# Side-chain changes in a minibinder against a Croceimicrobium DUF6438 protein

A leucine on an exposed strand, with arginines and aspartates nearby, marked the binding site on the target, a DUF6438 domain-containing protein from Croceimicrobium. The binder was a 90-residue miniprotein.

Target sequence: MKRLIPFSFLLLSLGACSPPTEMYNYISEDNESWSFDWESKGCMGTCAIYRARMDGNILRFRGMRNTQFQGDTLIANQKAFNDSLAMQLQQLKFMGLDSLYQVDESADGPQYVYRFQYRGKDGNFDKKVRSIQNEPKELVELRRWLNKQLQKKGLL

Starting binder: MKKKKMKLNIKGKELNAVYDPDDDTLIVRSSEQDDDMEEIMDEIYDALAEGLKEGSIKVAVENPSKLSDKYIVLSFTDDDGKEFVVKIKK

In silico complex, binder last:
């Protein structure tokens, strides 16, 4: 029963270890605080470079390169976007993903970073996923949906 | 219904604000990419988020005409305790 595992690696696993149905309820509850960050770090070439954040029904976007809008944007009253994002994070079981998806350390493809943060009376959670290669299909689908939303808003 | 657009100057930086009555949304944006503008946008975000917790800013964003005939008003306080206000004329 008792296993000695490297402290740093266990912390990453424990950060994902207790998000059952109750965590998904936290995502959907208005009296709790959560945020989701997603970032495209770009590539060699024409990949977009941007940061985006949904927090408290407020969308924030910072376009840096190869985006429709370059600069800082804040859009309030984004309940429909926020609720759809929460549902997709729940369906994806985002808290259960690996912290890194990479096959080859020399990969130069686009790099994406996602971060879910939650603060509430039942605990705090902070899950970060870095994706370079070979990510789950459901994470690709989330990113495509996010891109479509940002494109509709004239941002990406 | 017509979008309401306004250019604002805050701490010497220019911002654009748009209220879209069709979506009942408030958009604040700047093409300036410097630390001072990022700080101003952080302060606007904090004011909106705090007002939404208290219910005052959410009511203004969702129903701006109920709070003022002429303006949508956002209030901020910086790190030094100074207050400043963004008014978006309807």
């Amino acid at each position: 029963m008792k296993r000695l595992i490297p402290f740093s690696f266990l912390l990453l696993s424990l950060g994902a270890c207790s998000p059952p149905t109750e965590m998904y309820n936290y995502i959907s509850e208005d009296n709790e605080s959560w945020s989701f960050d997603w970032e495209s770090k770009g590539c060699m070439g024409t990949c977009a470079i941007y940061r985006a954040r949904m927090d408290g029904n407020i969308l924030r976007f910072r376009g840096m390169r190869n985006t429709q809008f370059q600069g800082d944007t804040l859009i309030a009253n984004q309940k429909a976007f926020n609720d759809s994002l929460a549902m997709q994070l729940q369906q994806l079981k985002f808290m259960g993903l690996d912290s890194l998806y990479q096959v080859d350390e020399s990969a130069d493809g686009p790099q994406y970073v996602y971060r879910f943060q939650y603060r509430g009376k039942d605990g705090n959670f902070d899950k970060k996923v870095r994706s370079i290669q070979n990510e789950p299909k459901e994470l690709v689908e989330l990113r495509r949906w996010l891109n479509k939303q940002l494109q509709k808003k004239g941002l990406l | 219904m017509k979008k309401k657009k306004m250019k604002l100057n805050i701490k010497g930086k220019e911002l654009n604000a748009v209220y879209d009555p069709d979506d009942d949304t408030l958009i604040v944006r700047s093409s300036e990419q410097d630390d001072d503008m990022e700080e101003i946008m952080d302060e606007i975000y904090d004011a909106l988020a705090e007002g939404l917790k208290e219910g005052s800013i959410k009511v203004a964003v969702e129903n701006p005409s109920k709070l003022s005939d002429k303006y949508i008003v956002l209030s901020f306080t910086d790190d030094d305790g100074k207050e400043f206000v963004v008014k978006i004329k309807k």

All structures and binding effects described here were predicted computationally, and none was measured.

Initially, the binder's third strand paired with the backbone of target Asp72, Leu74 and Ala76, while its first helix lay across target Leu74, Ile58, Arg60 and Arg62. Each mutant carried two binder substitutions and was compared with the parent, the best design at that point.

## 1. I27V and S30A

On the binder strand, Ile27 packed against target Ile75, and Ser30 made a backbone hydrogen bond with target Asp72. Compared with the parent, the mutant showed essentially no change in predicted affinity and was not retained. Both contacts persisted, suggesting that neither the extra methyl of isoleucine nor the serine hydroxyl was needed.

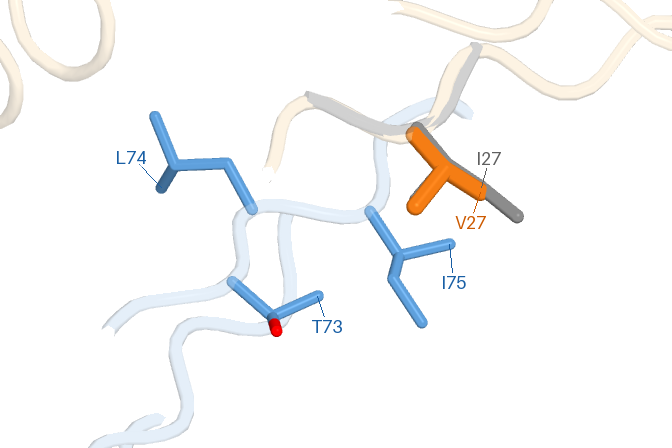
I27V near target Thr73, Leu74 and Ile75, with the old side chain gray, the new one orange and the target blue. These views use one predicted model apiece and draw its polar contacts as dashes; the text counts only contacts that most of the models share.

## 2. V28D and Q33L

Binder Val28 paired with the backbone of target Leu74, and Gln33, in the following loop, rested on target Gly71. These substitutions were predicted to leave a far poorer binder than the parent. No reliable pose emerged. Aspartate suits strands poorly and may have disturbed the pairing, although Q33L could also have contributed.

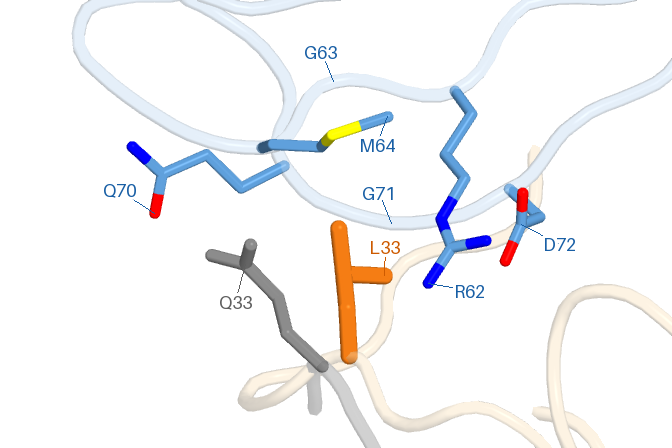
Q33L near target Arg62, Gln70 and Gly71.

## 3. R29Y and L48R

Binder Arg29 lay against target Phe69 and hydrogen-bonded to target Thr73, while helical Leu48 grazed target Ile58. The mutant likely ranked far below the parent as a binder. Its placement was uncertain, but a charge near the hydrophobic Ile58, or a rigid ring replacing the flexible arginine, could have been responsible.

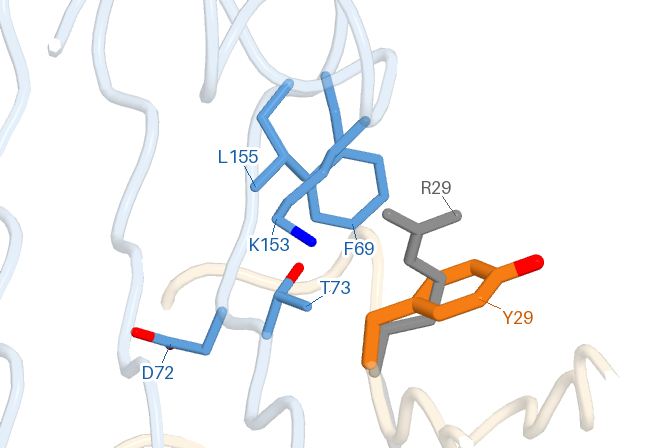
R29Y near target Phe69, Thr73 and Lys153.

## 4. I27T and T77D

Binder Ile27 contacted target Ile75, whereas the binder's loop residue Thr77 had no consistent partner. In the model, this mutant bound better than the parent and replaced it. Threonine, branched like isoleucine and well suited to strands, kept the Ile75 contact, while Asp77 still made no steady one. Binder Tyr45 gained a hydrogen bond to the backbone of target Asp55, but the local contacts did not explain the improvement.

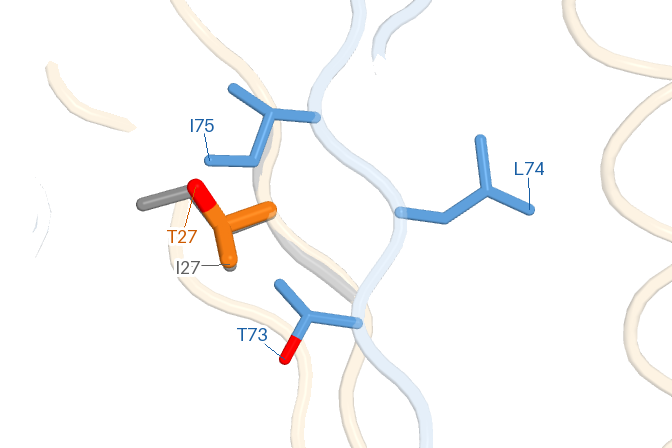
I27T near target Thr73, Leu74 and Ile75.

## 5. R29N and Q33D

Binder Arg29 packed against target Phe69 and Thr73, and Gln33 against target Gly71. Relative to the parent, the mutant showed a large loss of predicted affinity and could not be positioned with confidence. Asparagine may have been too short to cover Phe69, or the new aspartate may have been repelled by target Asp72.

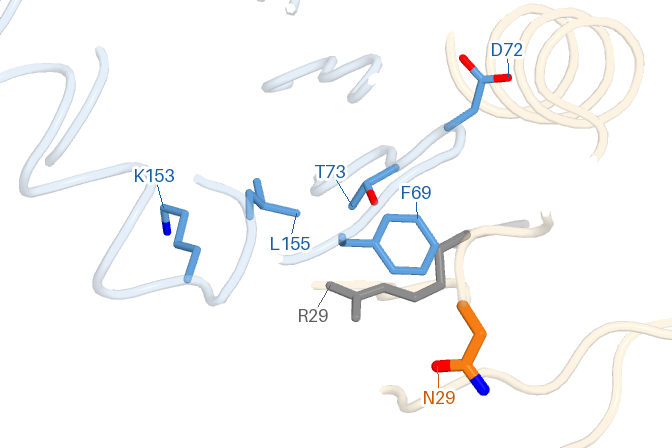
R29N, overlaid on the parent's pose, near target Phe69 and Thr73.

## 6. S30Y and Q33L

Binder Ser30 paired with target Asp72 at the end of the strand, close to where Gln33 met target Gly71. The substitutions were predicted to give a much poorer binder, with no dependable pose. Tyrosine may have crowded the strand pairing, but Q33L, shared with mutant 2, was an equally plausible cause.

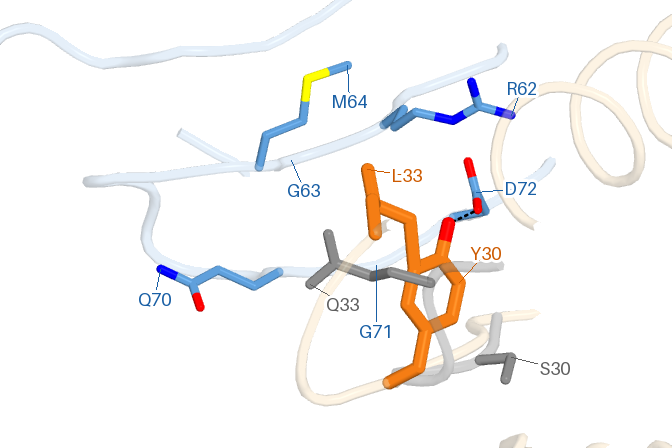
Q33L and S30Y near target Arg62, Gly71 and Asp72.

## 7. T25V and S31K

Binder Thr25 only brushed target Ile75 to Gln78, and Ser31 likewise brushed target Phe69 to Gly71. The mutant likely ranked alongside the parent, which was kept. Val25 remained peripheral, and Lys31 reached target Phe69, while binder Tyr45 lost its bond to the target Asp55 backbone. These small changes may have offset one another.

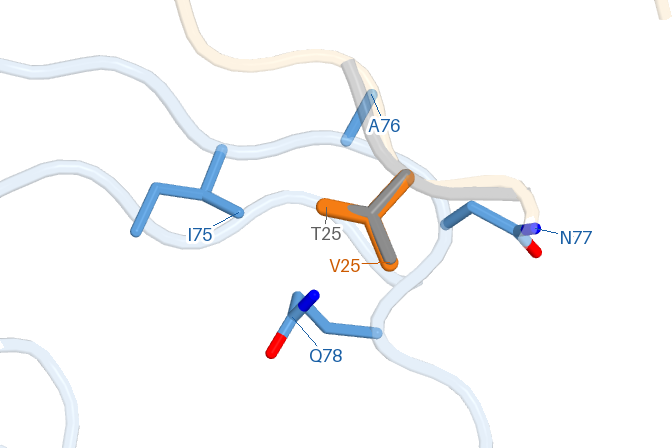
T25V near target Ile75, Ala76, Asn77 and Gln78.

## 8. M41R and Y45V

On the binder helix, Met41 packed against target Asp72 and Leu74. Tyr45 covered target Ile58 and Leu74 and hydrogen-bonded to target Asp55. Next to the parent, the mutant was predicted to bind far worse, and its pose was unreliable. Together the substitutions probably stripped the hydrophobic cover from Leu74 and brought a positive charge near the target's arginines.

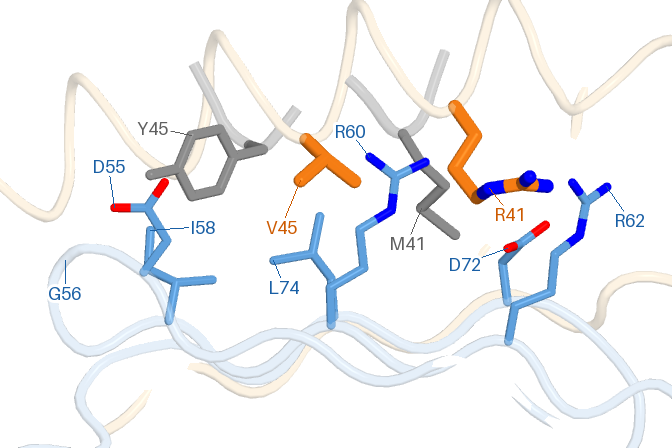
Y45V and M41R, overlaid on the parent's pose, near target Asp55, Ile58, Arg60 and Leu74.

## 9. S30A and M37Q

Binder Ser30 shared a backbone hydrogen bond with target Asp72, which helical Met37 touched only lightly. The mutant showed a large drop in predicted affinity, and no trustworthy complex was obtained. Because S30A had been tolerated in mutant 1, M37Q was the likelier cause. Methionine may have helped seat the helix against the binder's own sheet.

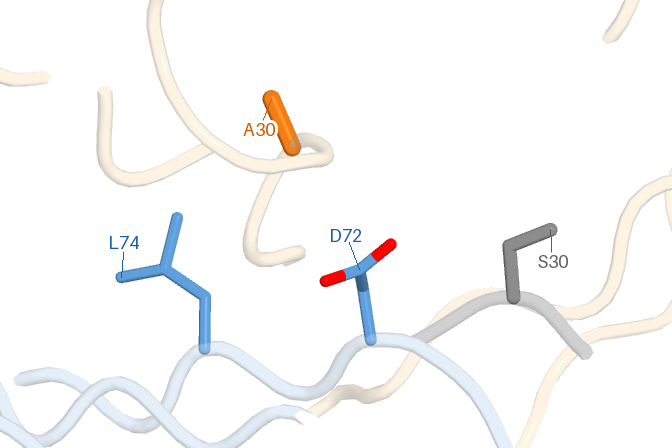
S30A, overlaid on the parent's pose, near target Asp72 and Leu74.

## 10. Y45F and L48I

Binder Tyr45 hydrogen-bonded to target Asp55 and packed on target Ile58 and Leu74, while Leu48 skimmed target Ile58, Leu74 and Ala76. The substitutions were predicted to make a far better binder, which became the parent.

Phe45 now lay on target Asp72, Thr73 and Leu74, and Ile48 also packed on Leu74. Binder Asp42 switched its salt bridge from target Arg60 to Arg62, and binder Glu38 gained a backbone hydrogen bond with Arg62. Binder Thr27 and Met41 lost their packing on target Ile75 and Asp72, respectively. Without its hydroxyl, the ring may have been free to leave Asp55 and enclose Leu74 together with Ile48, though neither substitution was tested alone.

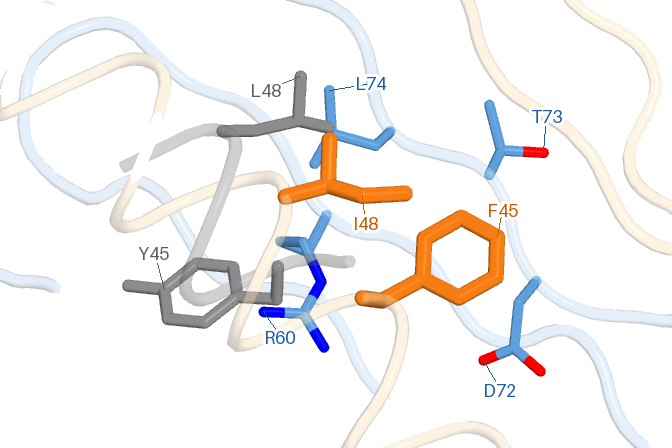
Y45F and L48I, with the old binder overlaid on the new pose, near target Arg60, Asp72, Thr73 and Leu74.

## 11. S31K and E32K

Binder Ser31 and Glu32 made only glancing contact with the target loop around Gly71. The mutant likely ranked far below the parent. Lys31 packed on target Phe69 and Lys32 remained marginal, while binder Glu38 and Asp42 lost a hydrogen bond and a salt bridge, respectively, with target Arg62. The added positive charge may have been unfavorable near that arginine.

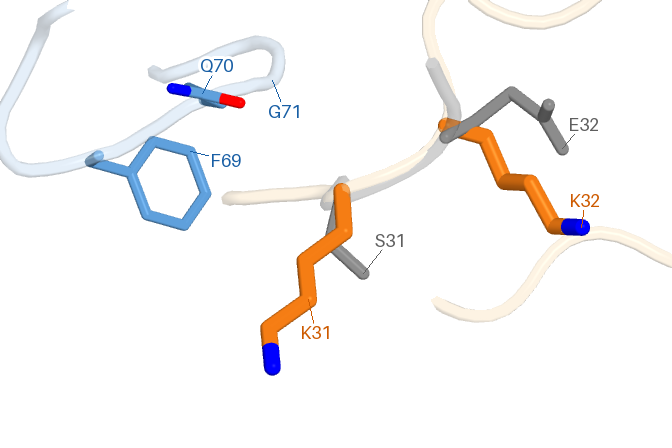
S31K and E32K near target Phe69, Gln70 and Gly71.

## 12. Q33S and F45Y

Binder Gln33 rested on target Gln70, and Phe45 on target Asp72 to Leu74. In the prediction, the mutant bound worse than the parent. Ser33 hydrogen-bonded to target Arg62 and Asp72, but Tyr45 returned to target Asp55 and Ile58, leaving Leu74, and the salt bridge from binder Asp42 to Arg62 disappeared. This reversal fitted the idea that the hydroxyl drew the ring away, although Q33S could have shared responsibility.

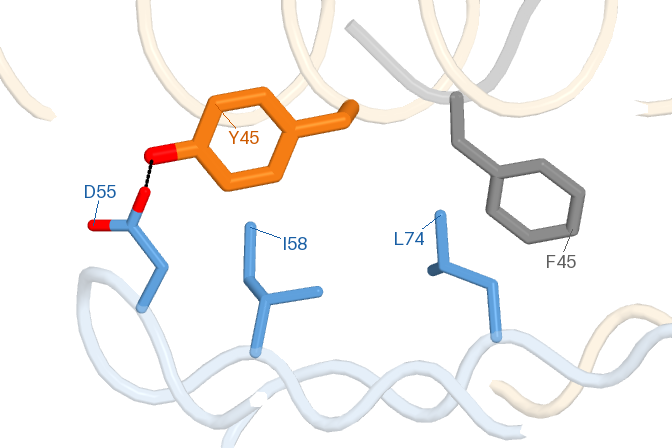
F45Y, with the old binder overlaid on the new pose, near target Asp55, Ile58 and Leu74.

## 13. S30A and E38Q

Binder Ser30 paired with target Asp72, and helical Glu38 formed a salt bridge with target Arg62. Predicted affinity was about unchanged, and the parent stood. The pose shifted, with binder Glu32 now pairing with target Gln70, yet Ala30 kept its backbone bond. Gln38 lost the salt bridge but retained packing and a backbone hydrogen bond with Arg62, suggesting that the charge was dispensable.

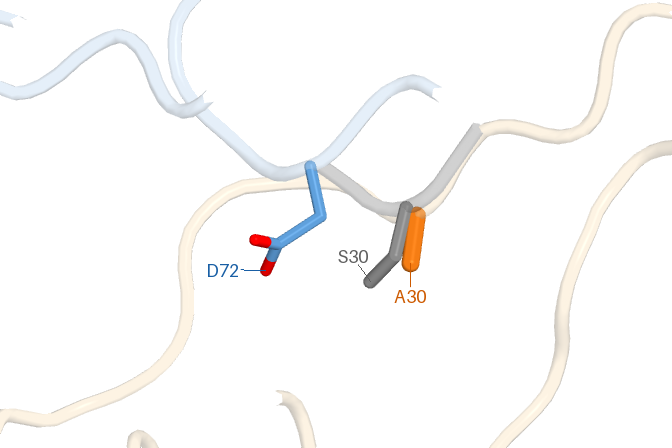
S30A, with the old binder overlaid on the new pose, near target Asp72.

## 14. V28I and E38Q

Binder Val28 paired with target Leu74, and Glu38 engaged target Arg62. These substitutions were predicted to leave binding much as it was, and they were not carried forward. Ile28 preserved the pairing, as expected of another branched hydrophobic residue, and Gln38 again held Arg62 without a salt bridge.

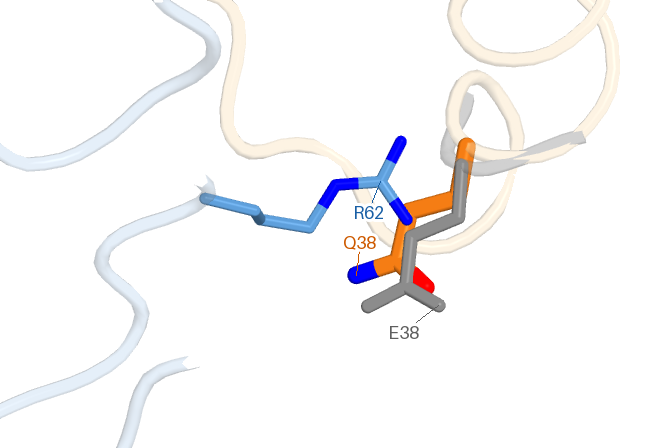
E38Q, with the old binder overlaid on the new pose, near target Arg62.

## 15. L26F and E38N

Binder Leu26 made a backbone hydrogen bond with target Ala76, while Glu38 lay against target Arg62. The mutant likely ranked level with the parent, which remained in place. Phe26 kept the pairing, and the shorter Asn38 kept its packing and backbone bond with Arg62. Main-chain bonding probably explained the tolerance at both positions.

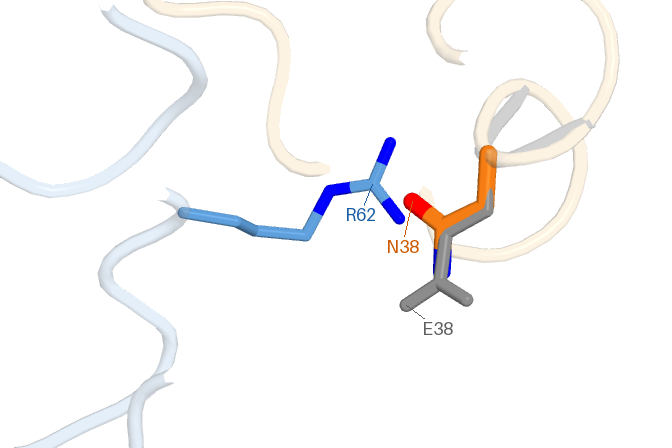
E38N near target Arg62.

## 16. D24N and S31K

Binder Asp24 made a backbone hydrogen bond with target Asn77, and Ser31 grazed target Phe69 to Gly71. The mutant was predicted to bind worse than the parent. Asn24 kept the bond and Lys31 packed on Phe69, so the contacts offered no explanation. As in mutant 11, the binder had become less negative, although S31K had been tolerated in mutant 7.

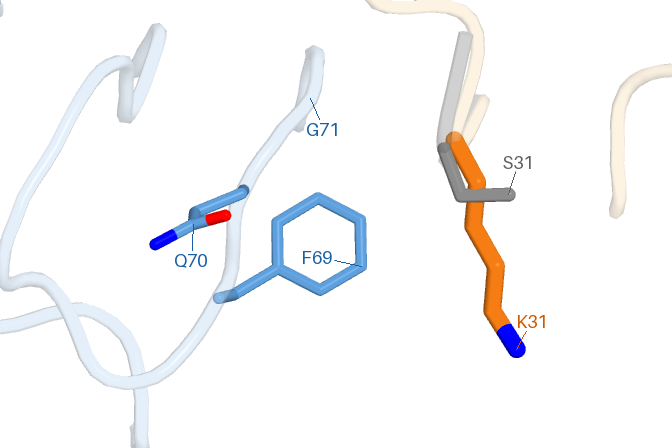
S31K near target Phe69, Gln70 and Gly71.

## 17. D23R and S30L

The binder's loop residue Asp23 lightly touched target Asn77, and Ser30 paired with target Asp72. The mutant showed a large loss of predicted affinity and had no well-defined pose. Like tyrosine, leucine may have been too bulky at position 30, but the charge reversal could not be excluded.

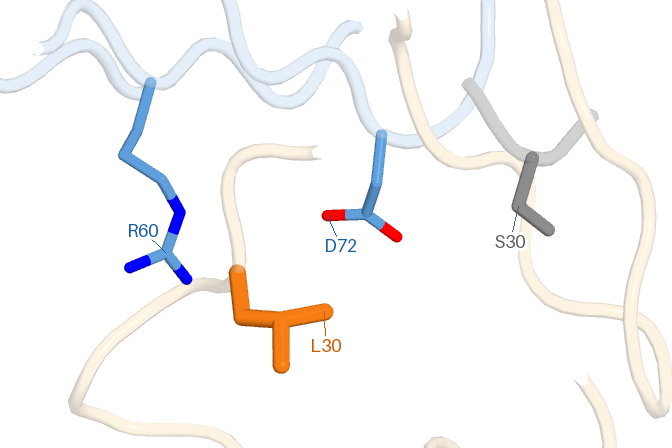
S30L, overlaid on the parent's pose, near target Arg60 and Asp72.

## 18. E32Q and F45L

Binder Glu32 skirted target Gly71, and Phe45 covered target Asp72 to Leu74. The substitutions were predicted to give a poorer binder than the parent. Gln32 stayed peripheral, while Leu45 packed on target Arg60 and Asp72 but no longer on Leu74. Binder Glu38 also lost its backbone bond with target Arg62. Leucine probably could not replace the broad aromatic ring, though the lost charge may also have mattered.

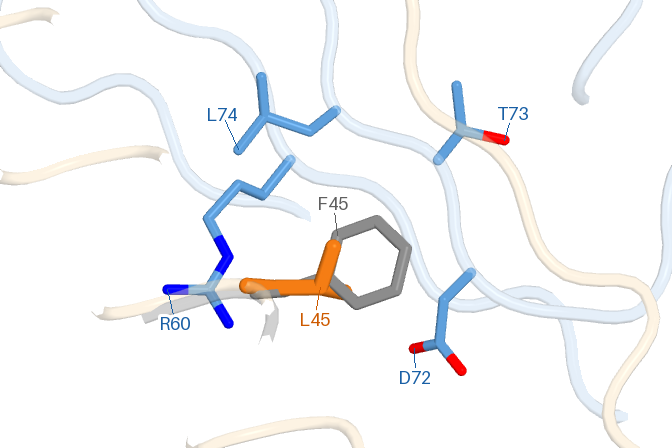
F45L near target Arg60, Asp72, Thr73 and Leu74.

## What the predictions favored

The best design was mutant 10, carrying I27T, T77D, Y45F and L48I. It had a confidently modelled interface and was predicted to bind far better than the starting design.

Final binder: MKKKKMKLNIKGKELNAVYDPDDDTLTVRSSEQDDDMEEIMDEIFDAIAEGLKEGSIKVAVENPSKLSDKYIVLSFDDDDGKEFVVKIKK

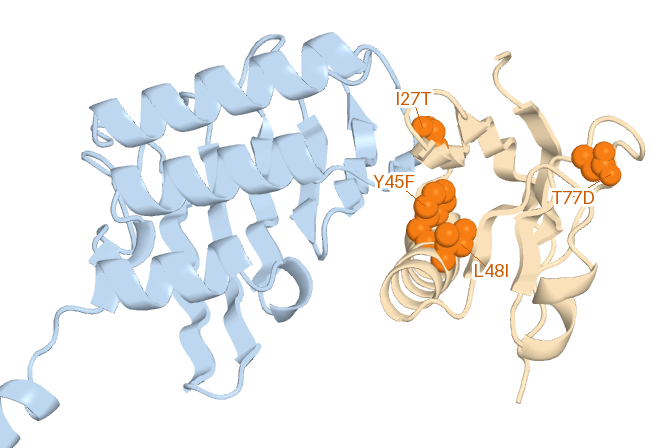
The final complex, with the target pale blue, the binder pale orange and the substituted side chains as orange spheres.

The predictions favored a binder strand paired through positions 26, 28 and 30 with target Ala76, Leu74 and Asp72. Leucine or phenylalanine suited position 26, valine or isoleucine position 28, and a small residue position 30. On the helix, they favored phenylalanine at 45 and isoleucine at 48 around target Leu74, with Leu52 on target Ile58. Binder Asp42, Asp46 and Lys53 complemented target Arg62, Arg60 and Asp55, respectively, while position 38 accepted neutral amides.

Because substitutions came in pairs, the warnings were less certain. The predictions argued for keeping binder Arg29, Gln33, Met37 and Met41, and for avoiding bulk at 30, charge at 28 or 48, a smaller or hydroxyl-bearing side chain at 45, and extra positive charge in the loops flanking the paired strand.